The target is a response regulator from Phaeobacter.

Target sequence: MQDNPPVTSTTAKDAVYIVASKDYLTTCDISDTIFELHTDAKVICHLSIEAAMADLCRHSTLAVVFAEAGVALVDQLQLDQTVPARGGKLVLMGTAAEAEMEAAEIGSYPWPVLCRPFSTAVIKSWLPPRHTAPKATAGNNSGPDALPLHLRIVD

Starting minibinder sequence: GGGSFPIKDPELARQLEEVFDEIFAVEDEFKEMGLSEEQIQEALIRFLLIFNKYLLKLQAAEAAGKEEEFSDLIEEAKEEIEEEYEEFLEEVLQ

All structures and binding outcomes here are computed predictions, with no measurements behind them.

In round 1, the combined F24W, N52L and K53G substitutions sharply reduce the binder's predicted affinity for the target. The variant cannot be placed reliably, so only the old contacts offer clues. Binder N52 hydrogen-bonds to target Q78, T82 and R86, which a leucine side chain cannot do. That loss is a plausible cause, but a bulkier ring against target A54 and a helix-loosening glycine could also contribute. The starting design remains the parent sequence.

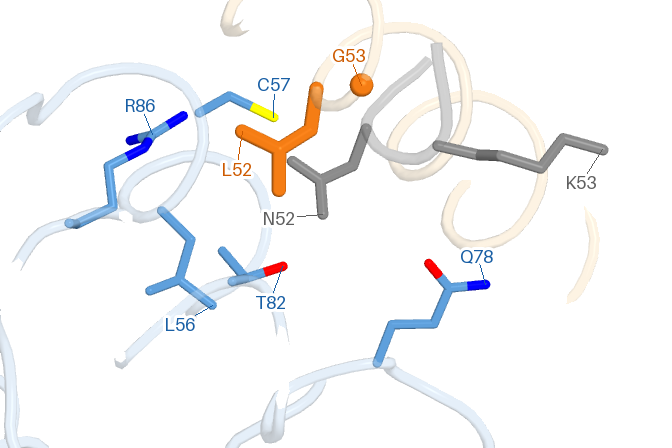
Binder N52L and K53G with target L56, C57, Q78, T82 and R86, showing old side chains in gray, new ones in orange and target residues in blue. Only one of the repeated predictions is pictured each time, with dashes for its possible hydrogen bonds; some don't hold up in repeat predictions, and the text doesn't count them.

The F5I variant of round 2 is predicted to bind about as well as the parent sequence. In the binder's N-terminal loop, F5 rests against target C57 and R58, and its backbone hydrogen-bonds to target S60. Isoleucine only grazes C57 and R58 and lacks that bond, which suggests the ring is dispensable here. The mutation is not kept.

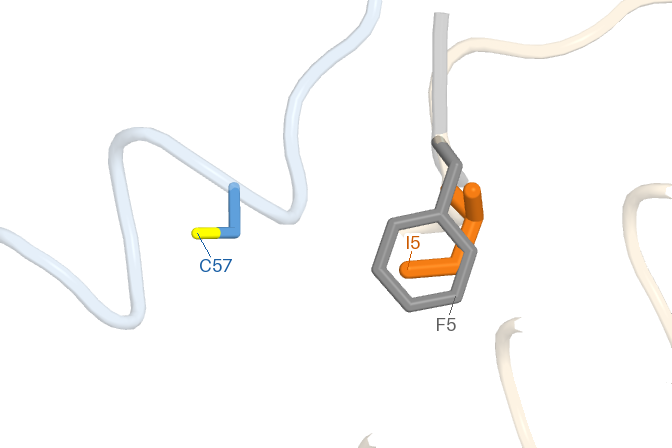
Binder F5I beside target C57, with the old binder laid onto the new pose.

For round 3, my guess from the modelling is that G3A, S4D and A63S together strengthen binding. Binder D4 keeps serine's backbone pairing with target R58 and S60, and its side chain likewise hydrogen-bonds to S60. Binder A3 loses a backbone bond to target R58, binder E17 loses its salt bridge to the same arginine, and binder position 63 stays off the interface. An acidic residue may suit this arginine's neighbourhood, but the contacts do not clearly explain the gain. All three mutations enter the parent sequence.

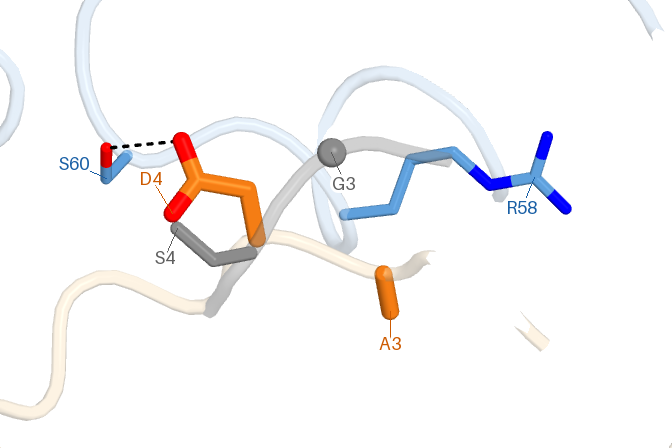
Binder S4D and G3A with target R58 and S60, with the old binder laid onto the new pose.

Given F24M, I45V and E87K in round 4, predicted binding rises. Binder M24 in helix 1 still covers target A54, V45 in helix 2 still meets target E50, and K87 in helix 3 makes no lasting contact. Binder Q41 gains contact with target A51, while hydrogen bonds to target Q78 and the contact of binder L55 with target C57 disappear. Slimmer side chains may let the helices settle better, though no mutation is tested alone. All three are carried forward.

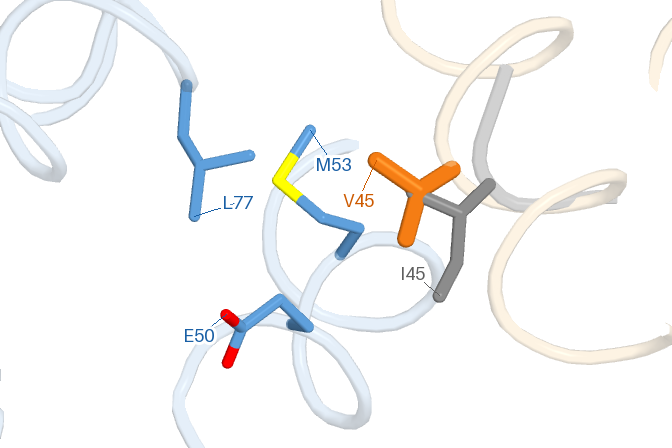
Binder I45V with target E50, M53 and L77.

With R14N, D28E and L49P in place in round 5, the binder is predicted to fall far short of the parent sequence. Binder positions 14 and 28 have no stable target contact before or after. L49 in helix 2 lies against target M53, L77 and Q78. Proline retains M53 and L77, but the binder's loop loses contacts with target C57, R58 and R86. Proline lacks the amide hydrogen a helix needs, so distortion of helix 2 is a likely cause.

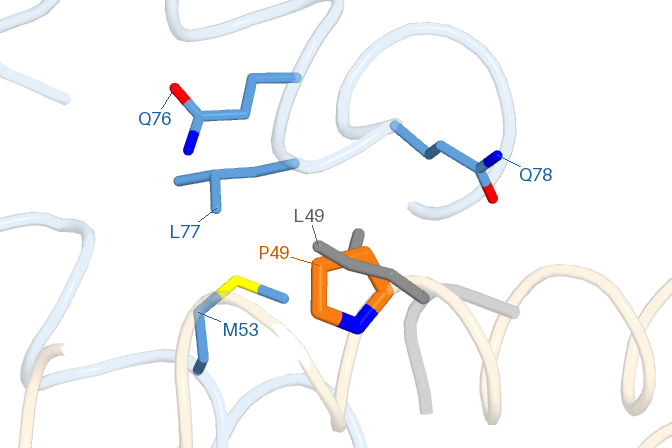
Binder L49P with target M53, Q76, L77 and Q78.

In round 6, the D4Y, F20W and Q41Y substitutions reduce computed affinity. Binder Y41 gains hydrogen bonds to target S48 and the A51 backbone, and binder W20 adds target C57 to its contacts. However, binder Y4 gives up aspartate's hydrogen bonds to target R58 and S60, and binder M24 leaves target A54. The new contacts seem not to repay these losses.

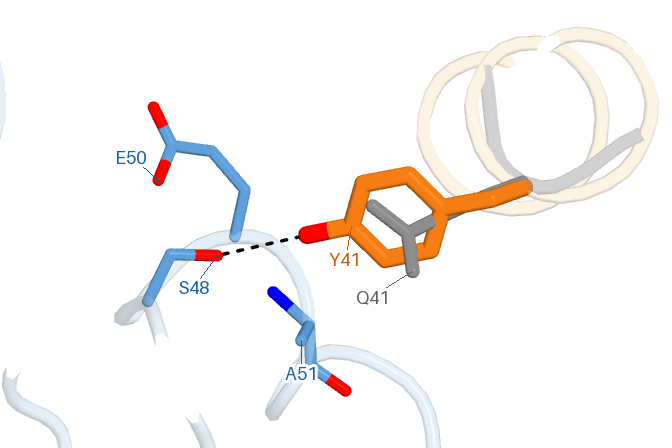
Binder Q41Y with target S48, E50 and A51, with the old binder laid onto the new pose.

The Q59R variant of round 7 is predicted to bind the target worse. Both glutamine and arginine at this helix 2 position only brush target A85, so the contacts do not explain the result. A positive charge near target R86 is one possible liability.

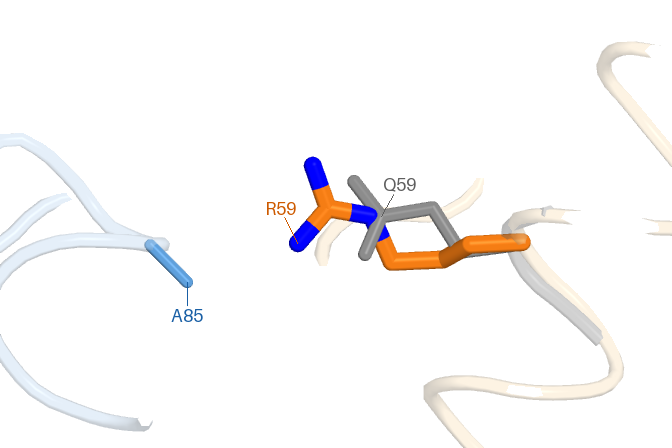
Binder Q59R beside target A85, with the old binder laid onto the new pose.

For round 8, my reading of the prediction is that M24W weakens binding. Tryptophan meets target A54 as methionine does, but binder Q41 loses target A51 while binder L55 regains target C57. This reverses part of the rearrangement in round 4 and suggests that a large ring at position 24 changes how the helices sit. The parent sequence keeps methionine.

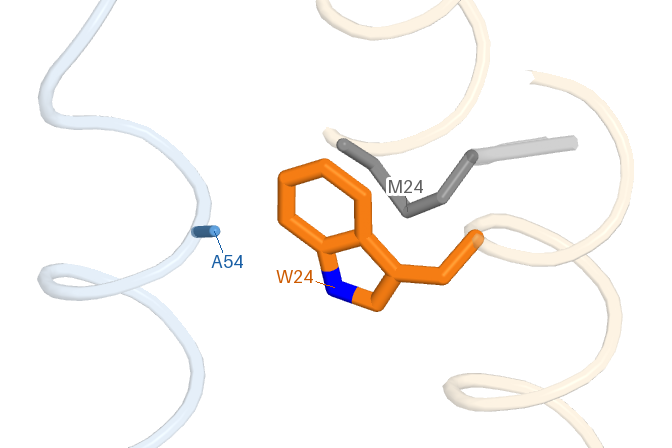
Binder M24W beside target A54.

Given P6H, Q41P and N52Y in round 9, modelled binding drops steeply, and no dependable bound structure emerges. In the parent sequence, P6 touches target S60 and R86, Q41 touches target E50 and A51, and N52 hydrogen-bonds to target T82 and R86. Tyrosine may be too large for the asparagine's site, and proline may disturb helix 2. As in round 1, replacing N52 accompanies an unresolved complex, but its share is not isolated.

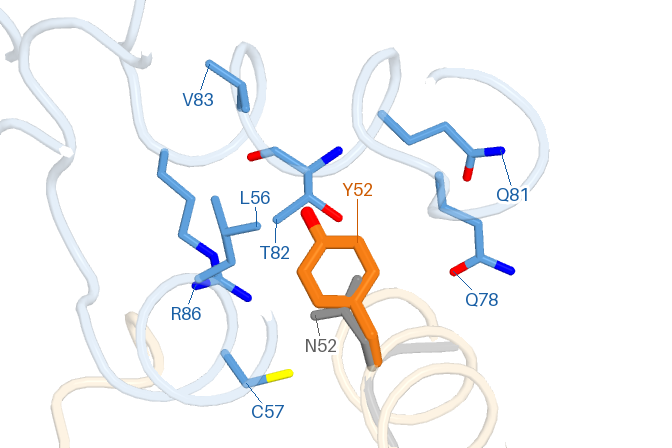
Binder N52Y with target L56, C57, Q78, Q81, T82, V83 and R86, with the variant laid onto the earlier design's pose.

With P6H, Q41L and L49S in place in round 10, the binder is expected to underperform the parent sequence by a wide margin. Binder H6 keeps proline's partners and adds a hydrogen bond to the target S60 backbone, and binder L41 still meets target E50 and A51. Binder S49 makes a backbone hydrogen bond to target Q78 but no longer covers M53 and L77. Losing that hydrophobic contact is the likeliest cost, although binder F5 also slips off target R58.

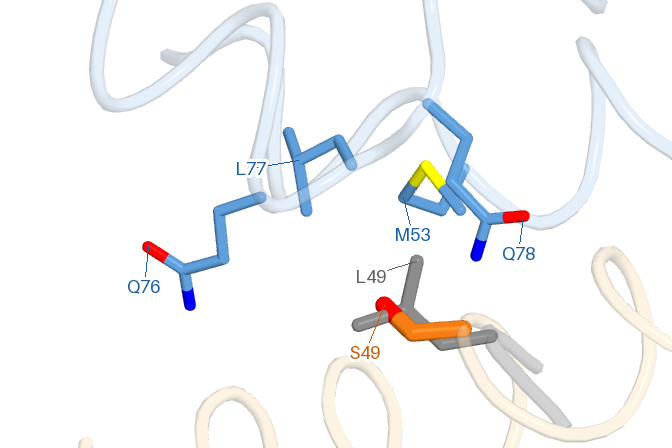
Binder L49S with target M53, Q76, L77 and Q78.

In round 11, the A3D, K53T and L56W substitutions lower predicted affinity. Binder D3 forms a salt bridge with target R58, and binder T53 hydrogen-bonds to target Q78. Binder W56, like leucine, only skims target Q81 and A85. Meanwhile, binder D4 loses its backbone bond to target R58 and its side-chain bond to S60. The new salt bridge may draw the loop out of a more favorable arrangement.

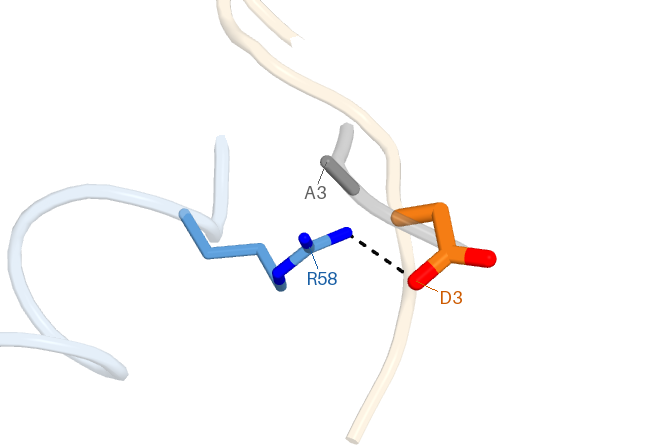
Binder A3D beside target R58.

The D4Q variant of round 12 binds the target worse in the prediction. Glutamine preserves the backbone pairing with target R58 and S60 but loses the side-chain hydrogen bond to S60. Because this mutation comes alone, it is good evidence that aspartate's short reach, its charge or both matter in the binder's loop.

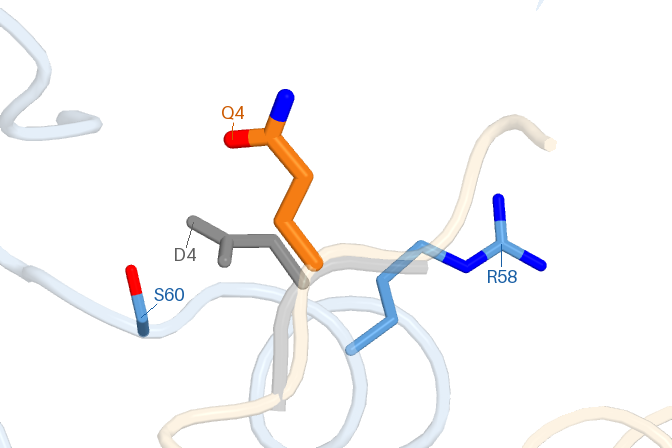
Binder D4Q with target R58 and S60.

For round 13, my expectation from the modelling is that F5E, L48W and L49S greatly weaken binding. Binder W48 keeps leucine's contacts with target M53, A54 and C57, but binder E5 loses phenylalanine's close fit against C57 and R58. Binder S49 trades packing against target M53 and L77 for hydrogen bonds to Q76 and Q78, and binder N52 loses its bond to target R86. As in round 10, polar contacts look like a poor replacement for leucine at position 49.

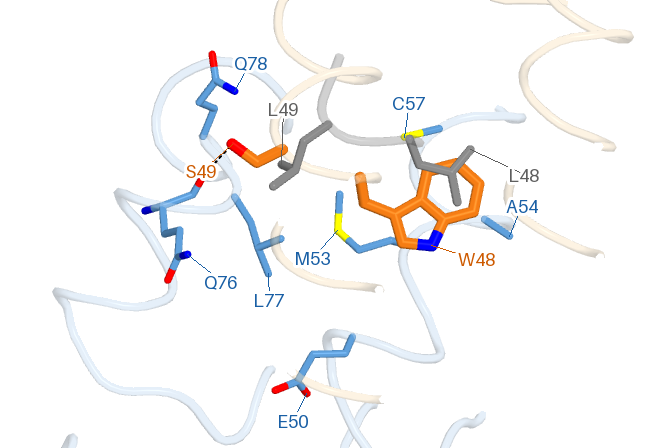
Binder L48W and L49S with target E50, M53, A54, C57, Q76, L77 and Q78.

Given D4T, F20Q and Q41E in round 14, computed binding falls sharply. The binder shifts on the target: Q20 hydrogen-bonds to target R86, whereas F20 lies over target A54 and R58, and binder position 41 moves from target E50 and A51 to A54. Binder T4 loses aspartate's hydrogen bonds, and its neighbours F5 and P6 lose packing. Removing a hydrophobic contact and a loop anchor together probably lets the binder slide.

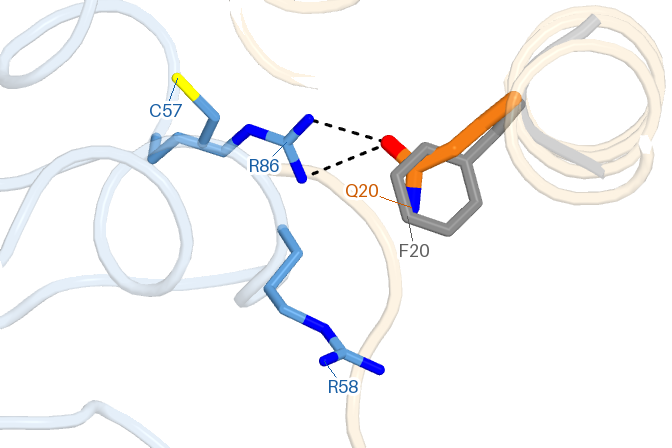
Binder F20Q with target C57, R58 and R86, with the old binder laid onto the new pose.

With L56F in place in round 15, the binder is predicted to outbind the parent sequence, which still dates from round 4. Leucine at this helix 2 position scarcely reaches target Q81, T82 and A85, whereas phenylalanine sits firmly against them. Its longer, flat side chain seems to fill the gap, outweighing the lost contact between binder Q41 and target A51. L56F joins the parent sequence.

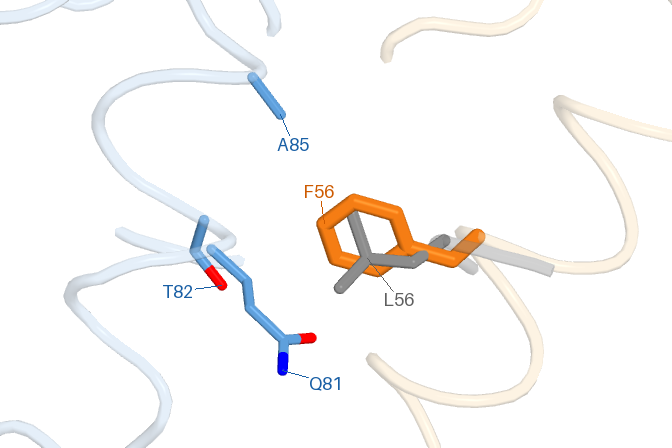
Binder L56F with target Q81, T82 and A85.

In round 16, the M24Q, Q41R and F56Y substitutions greatly reduce modelled affinity. Binder Q24 hardly meets target A54, R41 keeps target E50 but loses the parent sequence's hydrogen bond to target S48, and Y56 holds target A85 while losing Q81 and T82. Greater polarity at binder positions 24 and 56 may spoil their packing, though the effects cannot be separated.

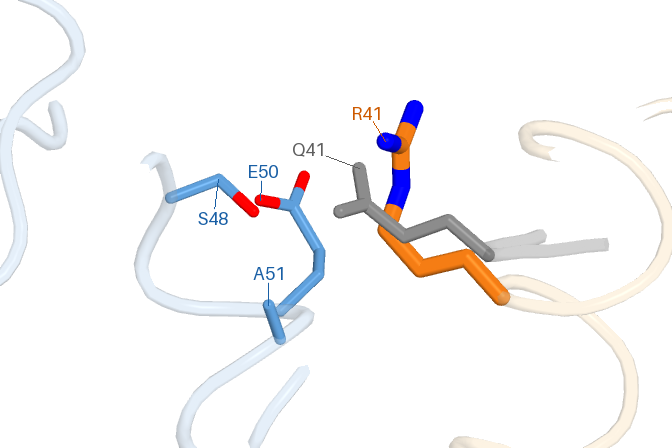
Binder Q41R with target S48, E50 and A51.

The F5Y, F20M and Q41R variant of round 17 is predicted to bind about as well as the parent sequence. Binder Y5 keeps the ring's contacts and adds a backbone bond to target R58, binder M20 spans target A54, C57 and R58, and binder E17 and D21 form salt bridges with that arginine. These gains may offset binder R41 losing the bond to target S48 and binder L48 losing target C57. Q41R alone is therefore unlikely to explain round 16. These mutations are not kept.

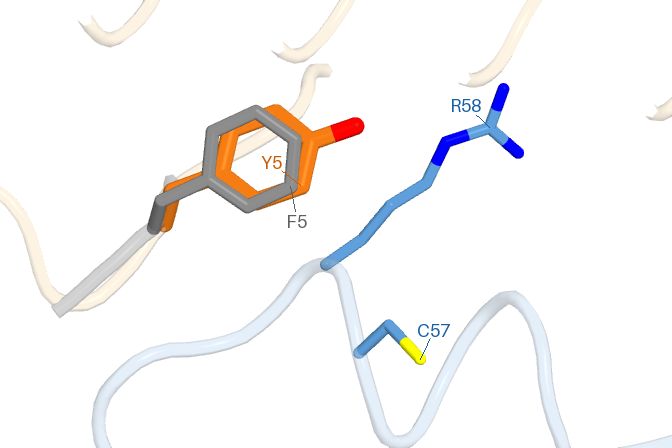
Binder F5Y with target C57 and R58.

The best design is the one from round 15, which carries G3A, S4D, F24M, I45V, L56F, A63S and E87K and is predicted to bind far better than the start, with a confidently modelled interface.

Final sequence: GGADFPIKDPELARQLEEVFDEIMAVEDEFKEMGLSEEQIQEALVRFLLIFNKYLFKLQAAESAGKEEEFSDLIEEAKEEIEEEYEKFLEEVLQ

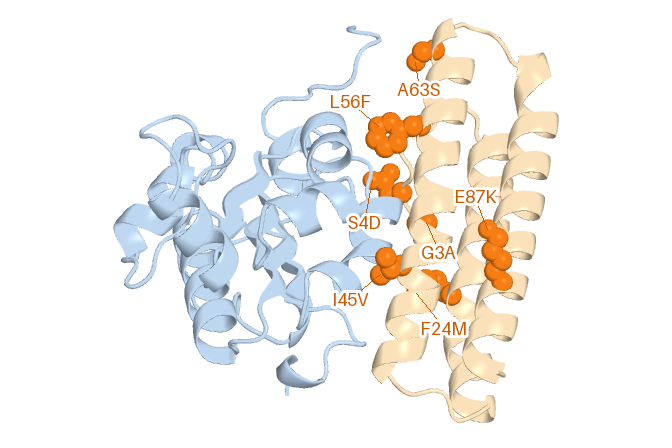
The whole final complex, with the target pale blue, the binder pale orange and side chains that differ from the start as orange spheres.

The predictions favor a binder that covers target M53, A54, C57 and L77 with hydrophobic side chains, here F20 and M24 from helix 1 and L48, L49 and F51 from helix 2. Leucine is preferred at binder position 49, where every variant with proline or serine fares far worse, though always alongside other mutations. Position 24 favors methionine over tryptophan, and position 20 appears to accept phenylalanine or methionine.

Around that patch, the predictions favor aspartate at binder position 4, pairing with the backbone of target R58 and S60 and bonding to S60 through its side chain. Binder position 5 tolerates isoleucine and apparently tyrosine, while P6 rests against target S60 and R86. On helix 2, the favored design has Q41 and V45 against target E50, a small polar N52 bonded to target T82 and R86, and phenylalanine at position 56 against target Q81, T82 and A85.

They disfavor proline in helix 2, arginine at binder position 59, and combinations that make the hydrophobic contacts polar or replace N52. Extra hydrogen bonds and salt bridges bring no predicted gain in the variants that lose the bonds of binder D4 or the packing of binder L49.